User: This minibinder is designed against an AcrR-family DNA-binding transcriptional regulator from Alphaproteobacteria, possibly just one domain of it.

Target: MLAEGGVDNVRVEPLARRLNVTKGGFYWHFRDRADVLAVMLERWRDGRVAVIVRHVAPGEDEDAEAVLRRLLDRYLDHPNPRGSAIEMAVRDWARHDPAAAEAVAEVDRARLAHVTPLFESLGMDACEARARARLFYAYVFGQNLLTPGTGDAAETTRVSDRITAILLGRDASA

Starting design: NESRIEELKDFLRFLRVIILLVEEEIEYLEEEEEDGDEEVEEELEFFKELLKQLRKDFKAAEKEYIKAKKKQ

A model of the two together, with the target as the first chain:
């Protein structure tokens, strides 16, 4: 590991102080940059999972279809470019790092685990619900990779509404 | 040489990821900061100092990477 100056490669204040570890406890010393990144990766994972849980939670009188529609609208109409940049960087790093790969897997597991029950609430069996949860996130991740259409805003909305209906099973009983 | 260049590239990528994550944590804490909340203020100072050190390390590693590439 490349180092510059000082006695140690990387000096990081122990998180033990932040966690109120008493004088009788122990200091957690970050001995290198890998320890710091592992802690920050854990915080990123936990933060992403918490956001997923919050966003999937139903509001007052909100049924599963309303939750799914709101979630899609959020992902498609309210971009988070900083969060997206971090996600892409962590996923690129995960290609070569087992700890990053595990953190990404845990976030993805949480995404699927919280969306699948919404599709089951729409009357789908377990297999169908899992399939639609995967399609839901495949669309969410893939939509940003496609070149924007040349149609007007009304056409864009009509196409988006059709995709939503497809994902939710457009022929579900009334 | 080639091994050193690859190690420096990996180190730069590593530093870039951690810098992004620390920057996000600082923004989160700044949104939570209230006057007189000593725990949030102390944590914020910790991450700001860490970010300063990480940026210094990144700049140094970037300089070494450029230097190693020129000798290739």
């Amino acid at each position: 590991m490349l180092a510059e100056g000082g006695v140690d490669n990387v000096r990081v204040e122990p998180l033990a102080r932040r966690l109120n570890v008493t004088k009788g406890g122990f200091y957690w010393h970050f001995r290198d940059r890998a320890d710091v990144l592992a802690v920050m990766l854990e915080r990123w994972r936990d933060g992403r999972v918490a956001v997923i849980v919050r966003h999937v939670a139903p509001g007052e009188d909100e049924d599963a279809e309303a939750v799914l529609r709101r979630l899609l609208d959020r992902y498609l109409d309210h971009p988070n470019p900083r969060g997206s940049a971090i996600e892409m960087a962590v996923r690129d790093w995960a290609r070569h790092d087992p700890a990053a790969a595990e953190a990404v897997a845990e976030v993805d597991r949480a995404r699927l685990a919280h969306v699948t029950p919404l599709f089951e609430s729409l009357g789908m069996d377990a297999c169908e619900a899992r399939a639609r949860a995967r399609l839901f996130y495949a669309y969410v991740f893939g939509q940003n990779l496609l070149t924007p259409g040349t149609g007007d805003a009304a056409e864009t909305t009509r196409v988006s509404d059709r995709i939503t209906a497809i994902l939710l099973g457009r022929d579900a009983s009334a | 040489n080639e091994s050193r260049i690859e190690e420096l590239k990996d180190f730069l990528r590593f530093l870039r990821v951690i810098i992004l994550l620390v920057e996000e944590e600082i923004e989160y804490l700044e949104e939570e900061e209230e006057d007189g909340d000593e725990e949030v203020e102390e944590e914020l100072e910790f991450f700001k100092e860490l970010l300063k050190q990480l940026r210094k390390d990144f700049k140094a590693a970037e300089k070494e990477y450029i230097k190693a590439k020129k000798k290739q």

How does the binder sit?

Expert: Every structure and binding effect here is a computational prediction, with no experimental measurement behind it. The binder's first helix lays Phe14, Val17, Ile18, Leu20, Leu21 and Val22 across a largely nonpolar target surface that includes Val36, Leu37, Met40, Trp44, Ile86 and Trp93. Its second helix adds Phe46, Phe47 and Leu50. Acidic binder residues pair with the target's Arg33, Arg43 and Arg82.

User: What happens with tyrosine in place of Leu21?

Expert: Leu21, in the first helix, rests against the target's Met40 and Trp44. Predicted affinity falls, and the mutant has no reliable docked position. This nonpolar spot may tolerate a hydroxyl poorly. The starting design remains the current lead.

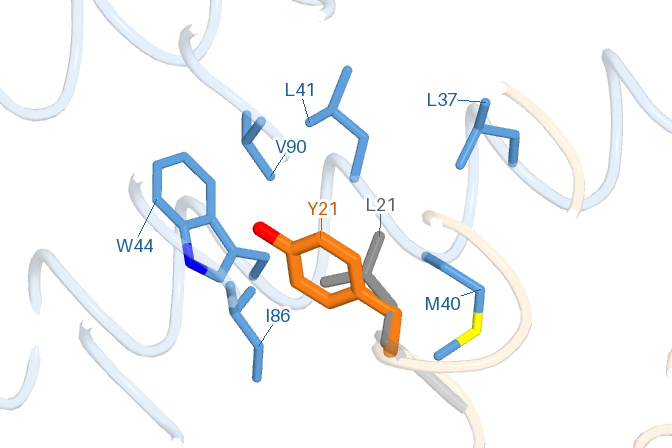
Tyrosine in place of Leu21, overlaid on the earlier pose near target Met40 and Trp44, with the old side chain gray, the new orange and target residues blue. Throughout, dashed lines are the polar contacts of just the one model drawn; the description keeps to bonds found in a majority of the models.

User: How about phenylalanine in place of Ile18, together with glutamine in place of Glu43?

Expert: Ile18 touches target Val36 and Leu37, while Glu43, in the second helix, forms a salt bridge with target Arg43. Computed binding goes up, making this the current lead. The binder shifts: Phe18 additionally reaches target Arg33 and Met40, Gln43 meets target Ala16, and binder Glu39 pairs with target Arg17. The larger ring plausibly covers more surface, but neither swap can be credited alone.

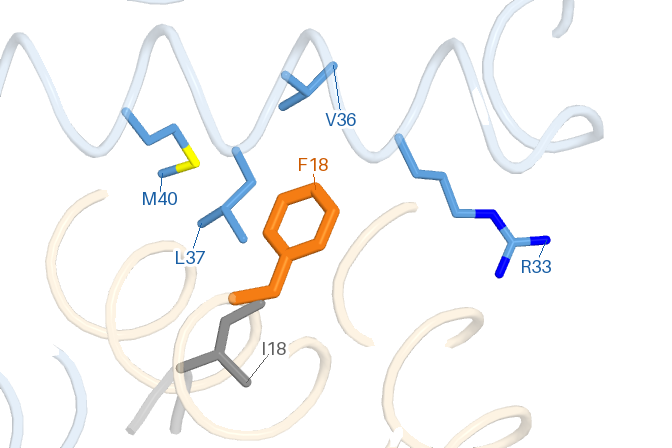
Phenylalanine in place of Ile18, with target Arg33, Val36, Leu37 and Met40.

User: And phenylalanine in place of Leu21?

Expert: In the current lead, Leu21 contacts target Met40, Trp44 and Ile86. Predicted affinity holds about steady, so leucine stays. The ring keeps those partners and adds target Val90. There seems to be room for it, which points to tyrosine's hydroxyl as the problem, though that swap was in a different background.

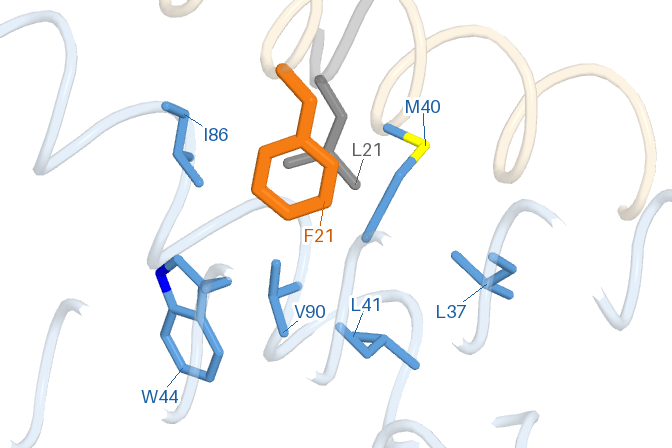
Phenylalanine in place of Leu21, with target Met40, Trp44, Ile86 and Val90.

User: What about proline in place of Glu25, plus isoleucine in place of Leu54?

Expert: Glu25 pairs with target Arg43, and Leu54, in the second helix, only grazes target Arg33. The combination is expected to reduce affinity sharply and is dropped. No dependable binding arrangement emerges. Proline removes the charge and could kink the first helix, although isoleucine may share the blame.

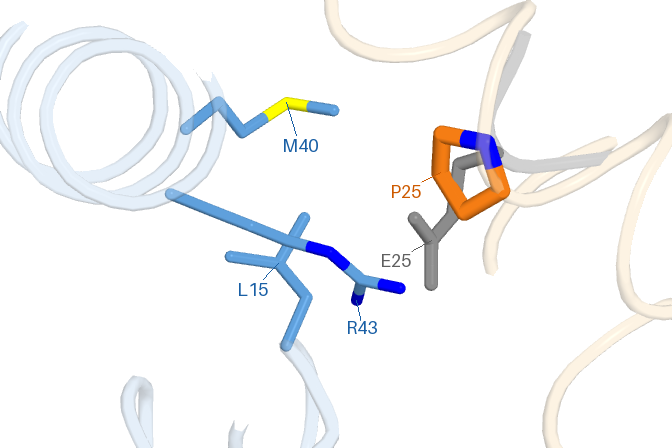
Proline in place of Glu25, overlaid on the earlier pose near target Met40 and Arg43.

User: Does leucine in place of Phe11 matter?

Expert: Phe11, early in the first helix, leans on target Phe30. Computed binding hardly moves, and the current lead stands. Leu11 finds no lasting partner, and the binder repositions, trading some contacts for others. The ring appears dispensable.

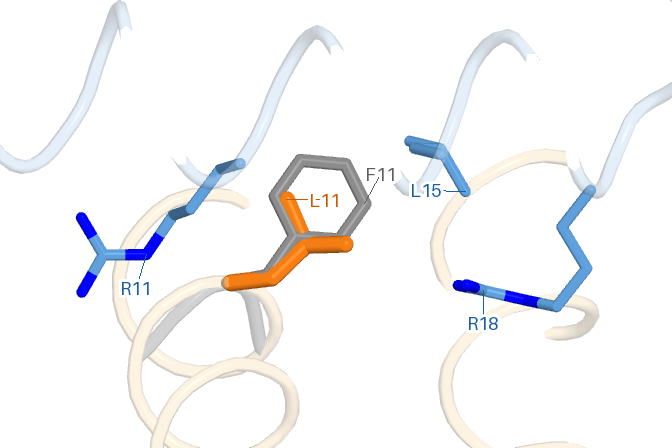
Leucine in place of Phe11, with target Arg11, Leu15 and Arg18.

User: Suppose we put aspartate in place of Glu42.

Expert: Glu42, in the second helix, just brushes target Lys23. The swap is computed to be neutral and is not kept. Asp42 sits against that lysine with the same negative charge, so probably little changes chemically.

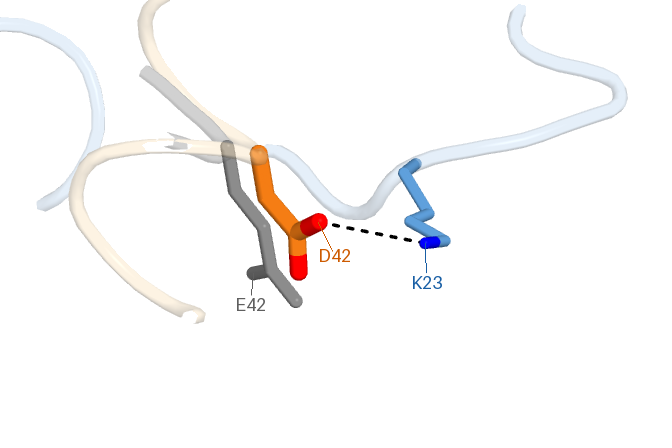
Aspartate in place of Glu42, beside target Lys23.

User: What does valine in place of Phe46 do?

Expert: Phe46 lies against target Val21 and Phe26 in the current lead. Predicted affinity is about the same, so phenylalanine stays. Val46 touches target Val12 instead. Binder Glu23 gains a salt bridge to target Arg82 while Glu39 loses its own, perhaps an even trade.

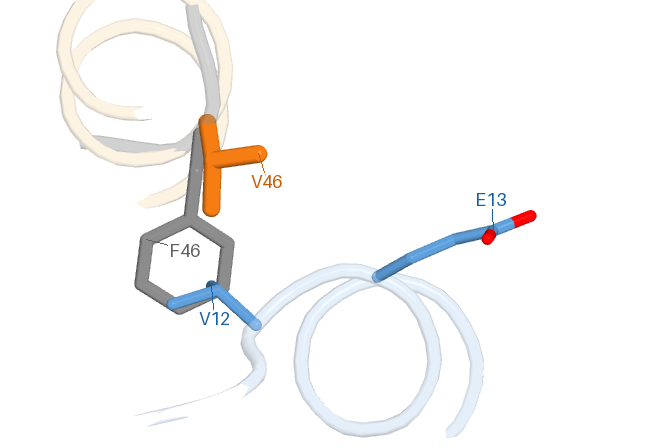
Valine in place of Phe46, with target Val12 and Glu13.

User: And alanine in place of Phe46?

Expert: This removes the same ring from target Val21 and Phe26. Computed binding again stays level, and the current lead is unchanged. The binder shifts, leaving Ala46 scarcely in reach of target Leu15. Bulk here evidently contributes little.

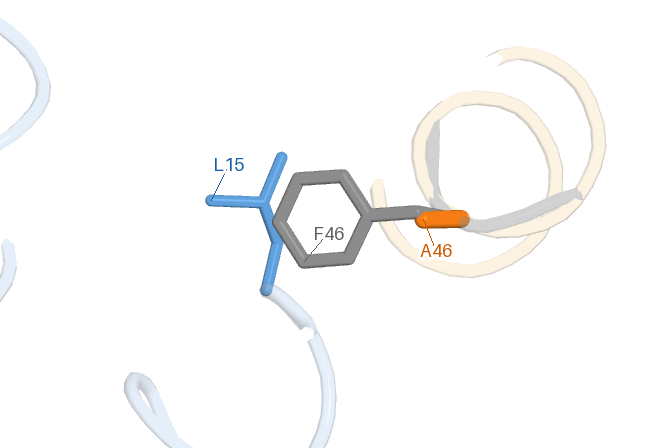
Alanine in place of Phe46, near target Leu15.

User: How does alanine in place of Leu21 fare?

Expert: Leucine sits among target Met40, Trp44 and Ile86. Predicted affinity falls steeply, so it stays. The mutant cannot be placed on the target with confidence, probably because a methyl group leaves empty a space that leucine or phenylalanine fills.

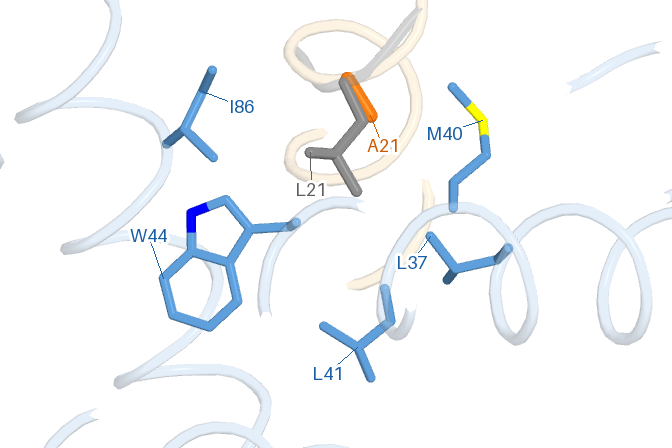
Alanine in place of Leu21, overlaid on the earlier pose near target Met40, Trp44 and Ile86.

User: What about glutamine in place of Glu24?

Expert: Glu24, in the first helix, lies against target Arg82 and Ile86. The swap is expected to enhance affinity, and the mutant becomes the current lead. Gln24 keeps both partners, and binder Glu23 gains a salt bridge to Arg82. A neutral amide may be easier to bury beside isoleucine, while the neighboring glutamate supplies the charge.

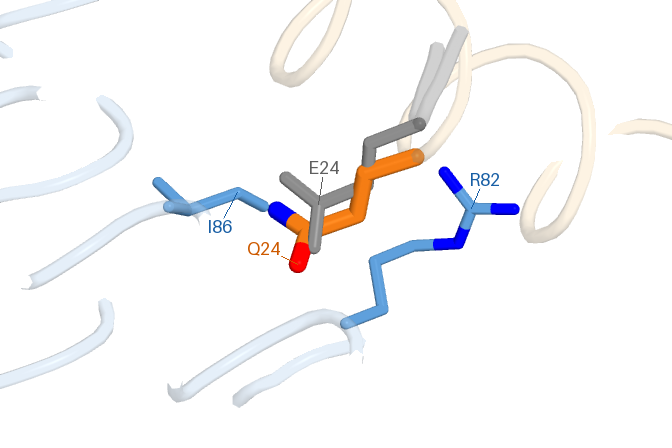
Glutamine in place of Glu24, with target Arg82 and Ile86.

User: Take alanine in place of Glu27, with glutamine in place of Phe47.

Expert: Glu27 forms a salt bridge with target Arg82, and Phe47 contacts target Leu15. Together the swaps are computed to be strongly unfavorable, and neither is kept. The binding position becomes uncertain. Losing the charge pair, losing the nonpolar ring, or both could be responsible.

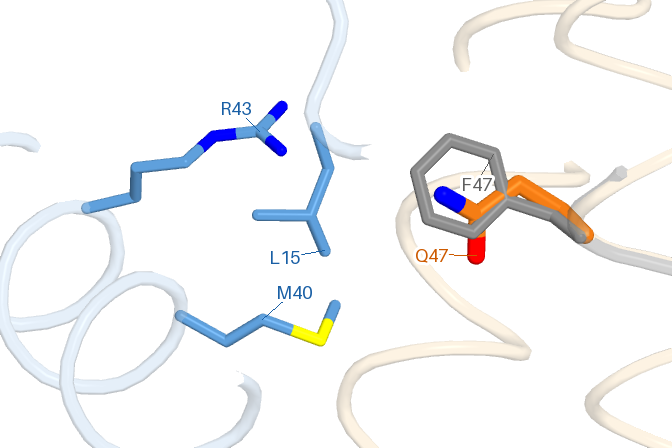
Glutamine in place of Phe47, overlaid on the earlier pose near target Leu15, Met40 and Arg43.

User: What happens with proline in place of Phe14?

Expert: Phe14, in the first helix, touches target Leu37 and Trp93. Predicted affinity rises greatly, and this mutant is now the current lead. Pro14 retains only Trp93, so the contacts don't explain the gain. Proline often strains a helix, but its compact ring can sit well against tryptophan and might relieve crowding.

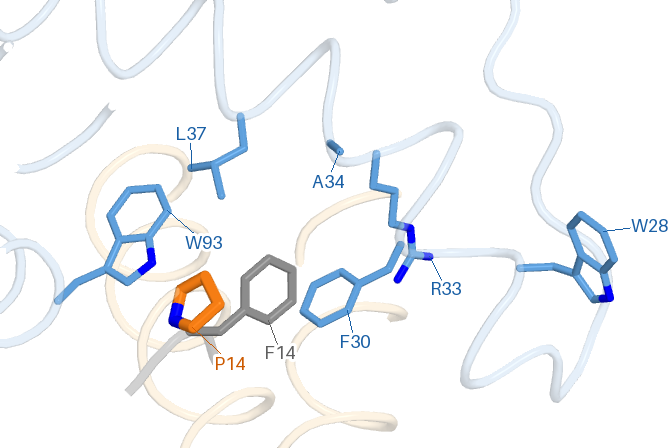
Proline in place of Phe14, with target Arg33, Leu37 and Trp93.

User: And histidine in place of Leu20?

Expert: Leu20 covers target Ala85 and Ile86. Computed binding goes down, so leucine is retained. The binder shifts, and His20 holds only Ile86. A polar ring is probably a poorer match for this nonpolar patch.

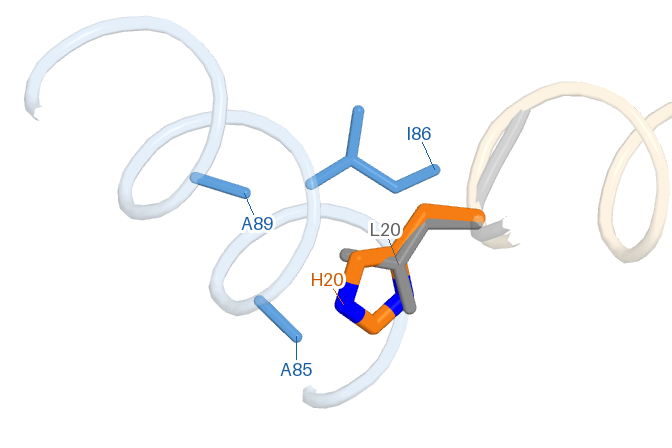
Histidine in place of Leu20, with target Ala85, Ile86 and Ala89.

User: How about valine in place of Leu21?

Expert: Leucine still contacts target Met40, Trp44 and Ile86. The swap is expected to reduce affinity greatly and is discarded. Val21 misses Trp44, and as the binder shifts, its Val22 and Phe47 lose target Met40. Like alanine, valine seems too short: the site apparently needs reach as well as nonpolar character.

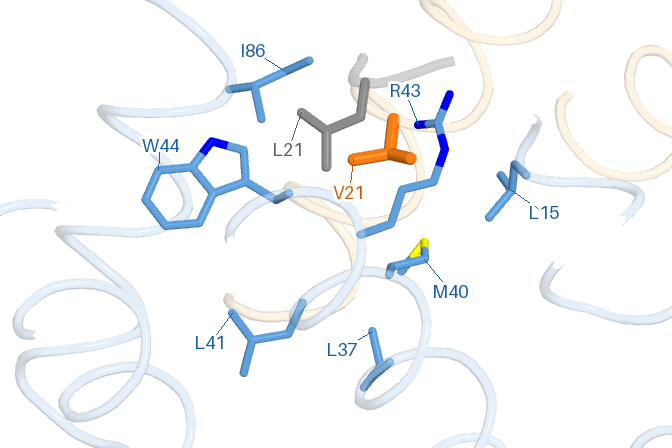
Valine in place of Leu21, with target Met40, Trp44 and Ile86.

User: What does arginine in place of Leu50 do?

Expert: Leu50, in the second helix, rests on target Arg33. The swap is computed to be unfavorable, and the current lead stands. Arg50 brings a positive charge close to that arginine, and repulsion likely outweighs the contacts gained by binder Tyr28 and Leu29.

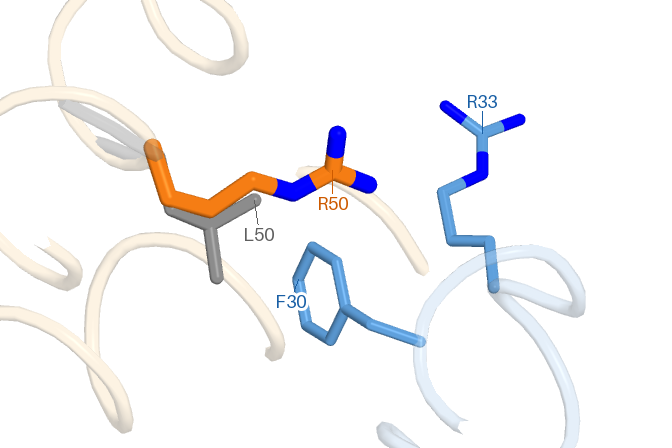
Arginine in place of Leu50, with target Phe30 and Arg33.

User: And asparagine in place of Gln43?

Expert: Gln43 has no consistent target partner in the current lead. Predicted affinity is essentially unchanged, so glutamine stays. Asn43 only skims target Ala16, suggesting that amide length matters little at this edge.

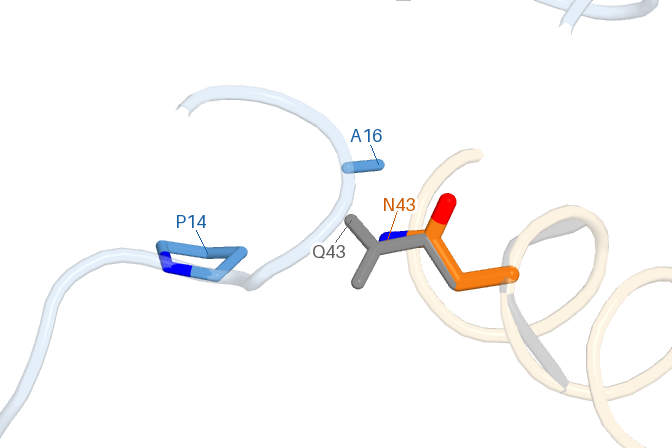
Asparagine in place of Gln43, near target Pro14 and Ala16.

User: What about glutamine in place of Glu27?

Expert: Glu27 makes its salt bridge to target Arg82. Computed binding stays about even, and glutamate is kept. The binder shifts and Gln27 hydrogen-bonds to the same arginine, so a neutral polar partner seems sufficient.

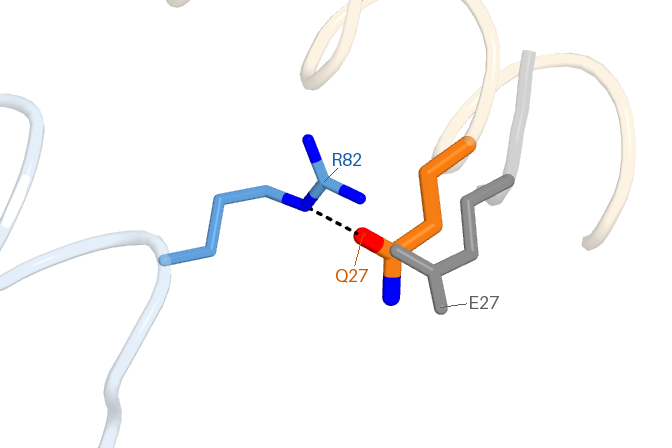
Glutamine in place of Glu27, beside target Arg82.

User: Consider isoleucine in place of Phe18, with tyrosine in place of Glu32.

Expert: Phe18 spans target Arg33, Val36, Leu37 and Met40, while Glu32, also in the first helix, pairs with target Arg11. Predicted affinity falls, and both swaps are dropped. The binder shifts, Ile18 keeps only Val36 and Leu37, and Tyr32 has no stable partner. Either the reduced coverage or the lost salt bridge could account for it.

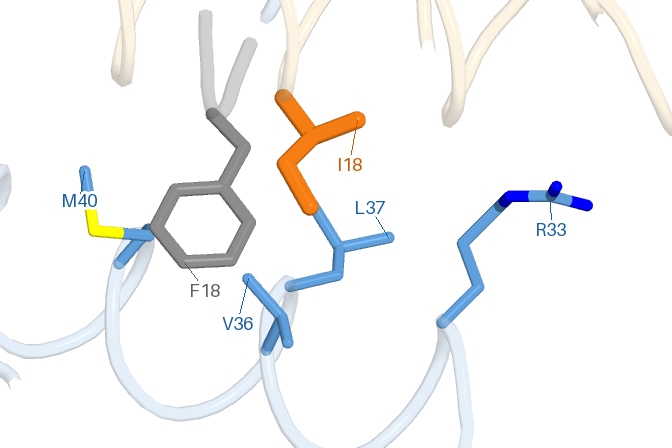
Isoleucine in place of Phe18, with target Arg33, Val36, Leu37 and Met40.

User: Which design comes out best, and what does this target want?

Expert: The best has proline in place of Phe14, phenylalanine in place of Ile18, and glutamine in place of both Glu24 and Glu43. Its predicted affinity is far above the start's, with a confidently modelled interface.

Final design: NESRIEELKDFLRPLRVFILLVEQEIEYLEEEEEDGDEEVEEQLEFFKELLKQLRKDFKAAEKEYIKAKKKQ

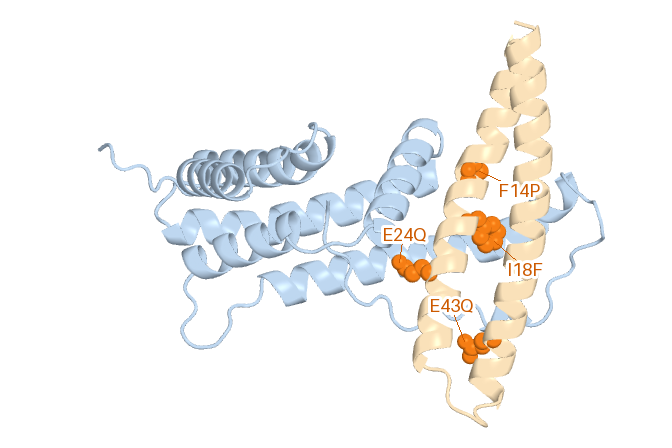
The final complex, with the target pale blue, the binder pale orange and side chains that differ from the start as orange spheres.

The predictions favor a first helix with a nonpolar face. Binder position 21 needs leucine or phenylalanine to reach target Trp44, and position 20 prefers leucine against target Ala85 and Ile86. Proline at 14 is strongly favored beside target Trp93, which binder Arg13 and Val17 also contact. Phenylalanine at 18 looks useful over target Leu37 and Met40, though its effect is never isolated.

Around that face, the modelled interface pairs target arginines with acidic binder residues: Glu23 and Glu27 with Arg82, Glu32 with Arg11, and Asp57 with Arg33. Glutamine is preferred at binder position 24 and tolerated at 27, while positions 11, 42, 43 and 46 look forgiving.

The predictions argue against short side chains or tyrosine at 21, histidine at 20, and positive charge at 50 beside target Arg33. Proline at 25 and the loss of Phe47 also deserve caution, although each appears only alongside another swap.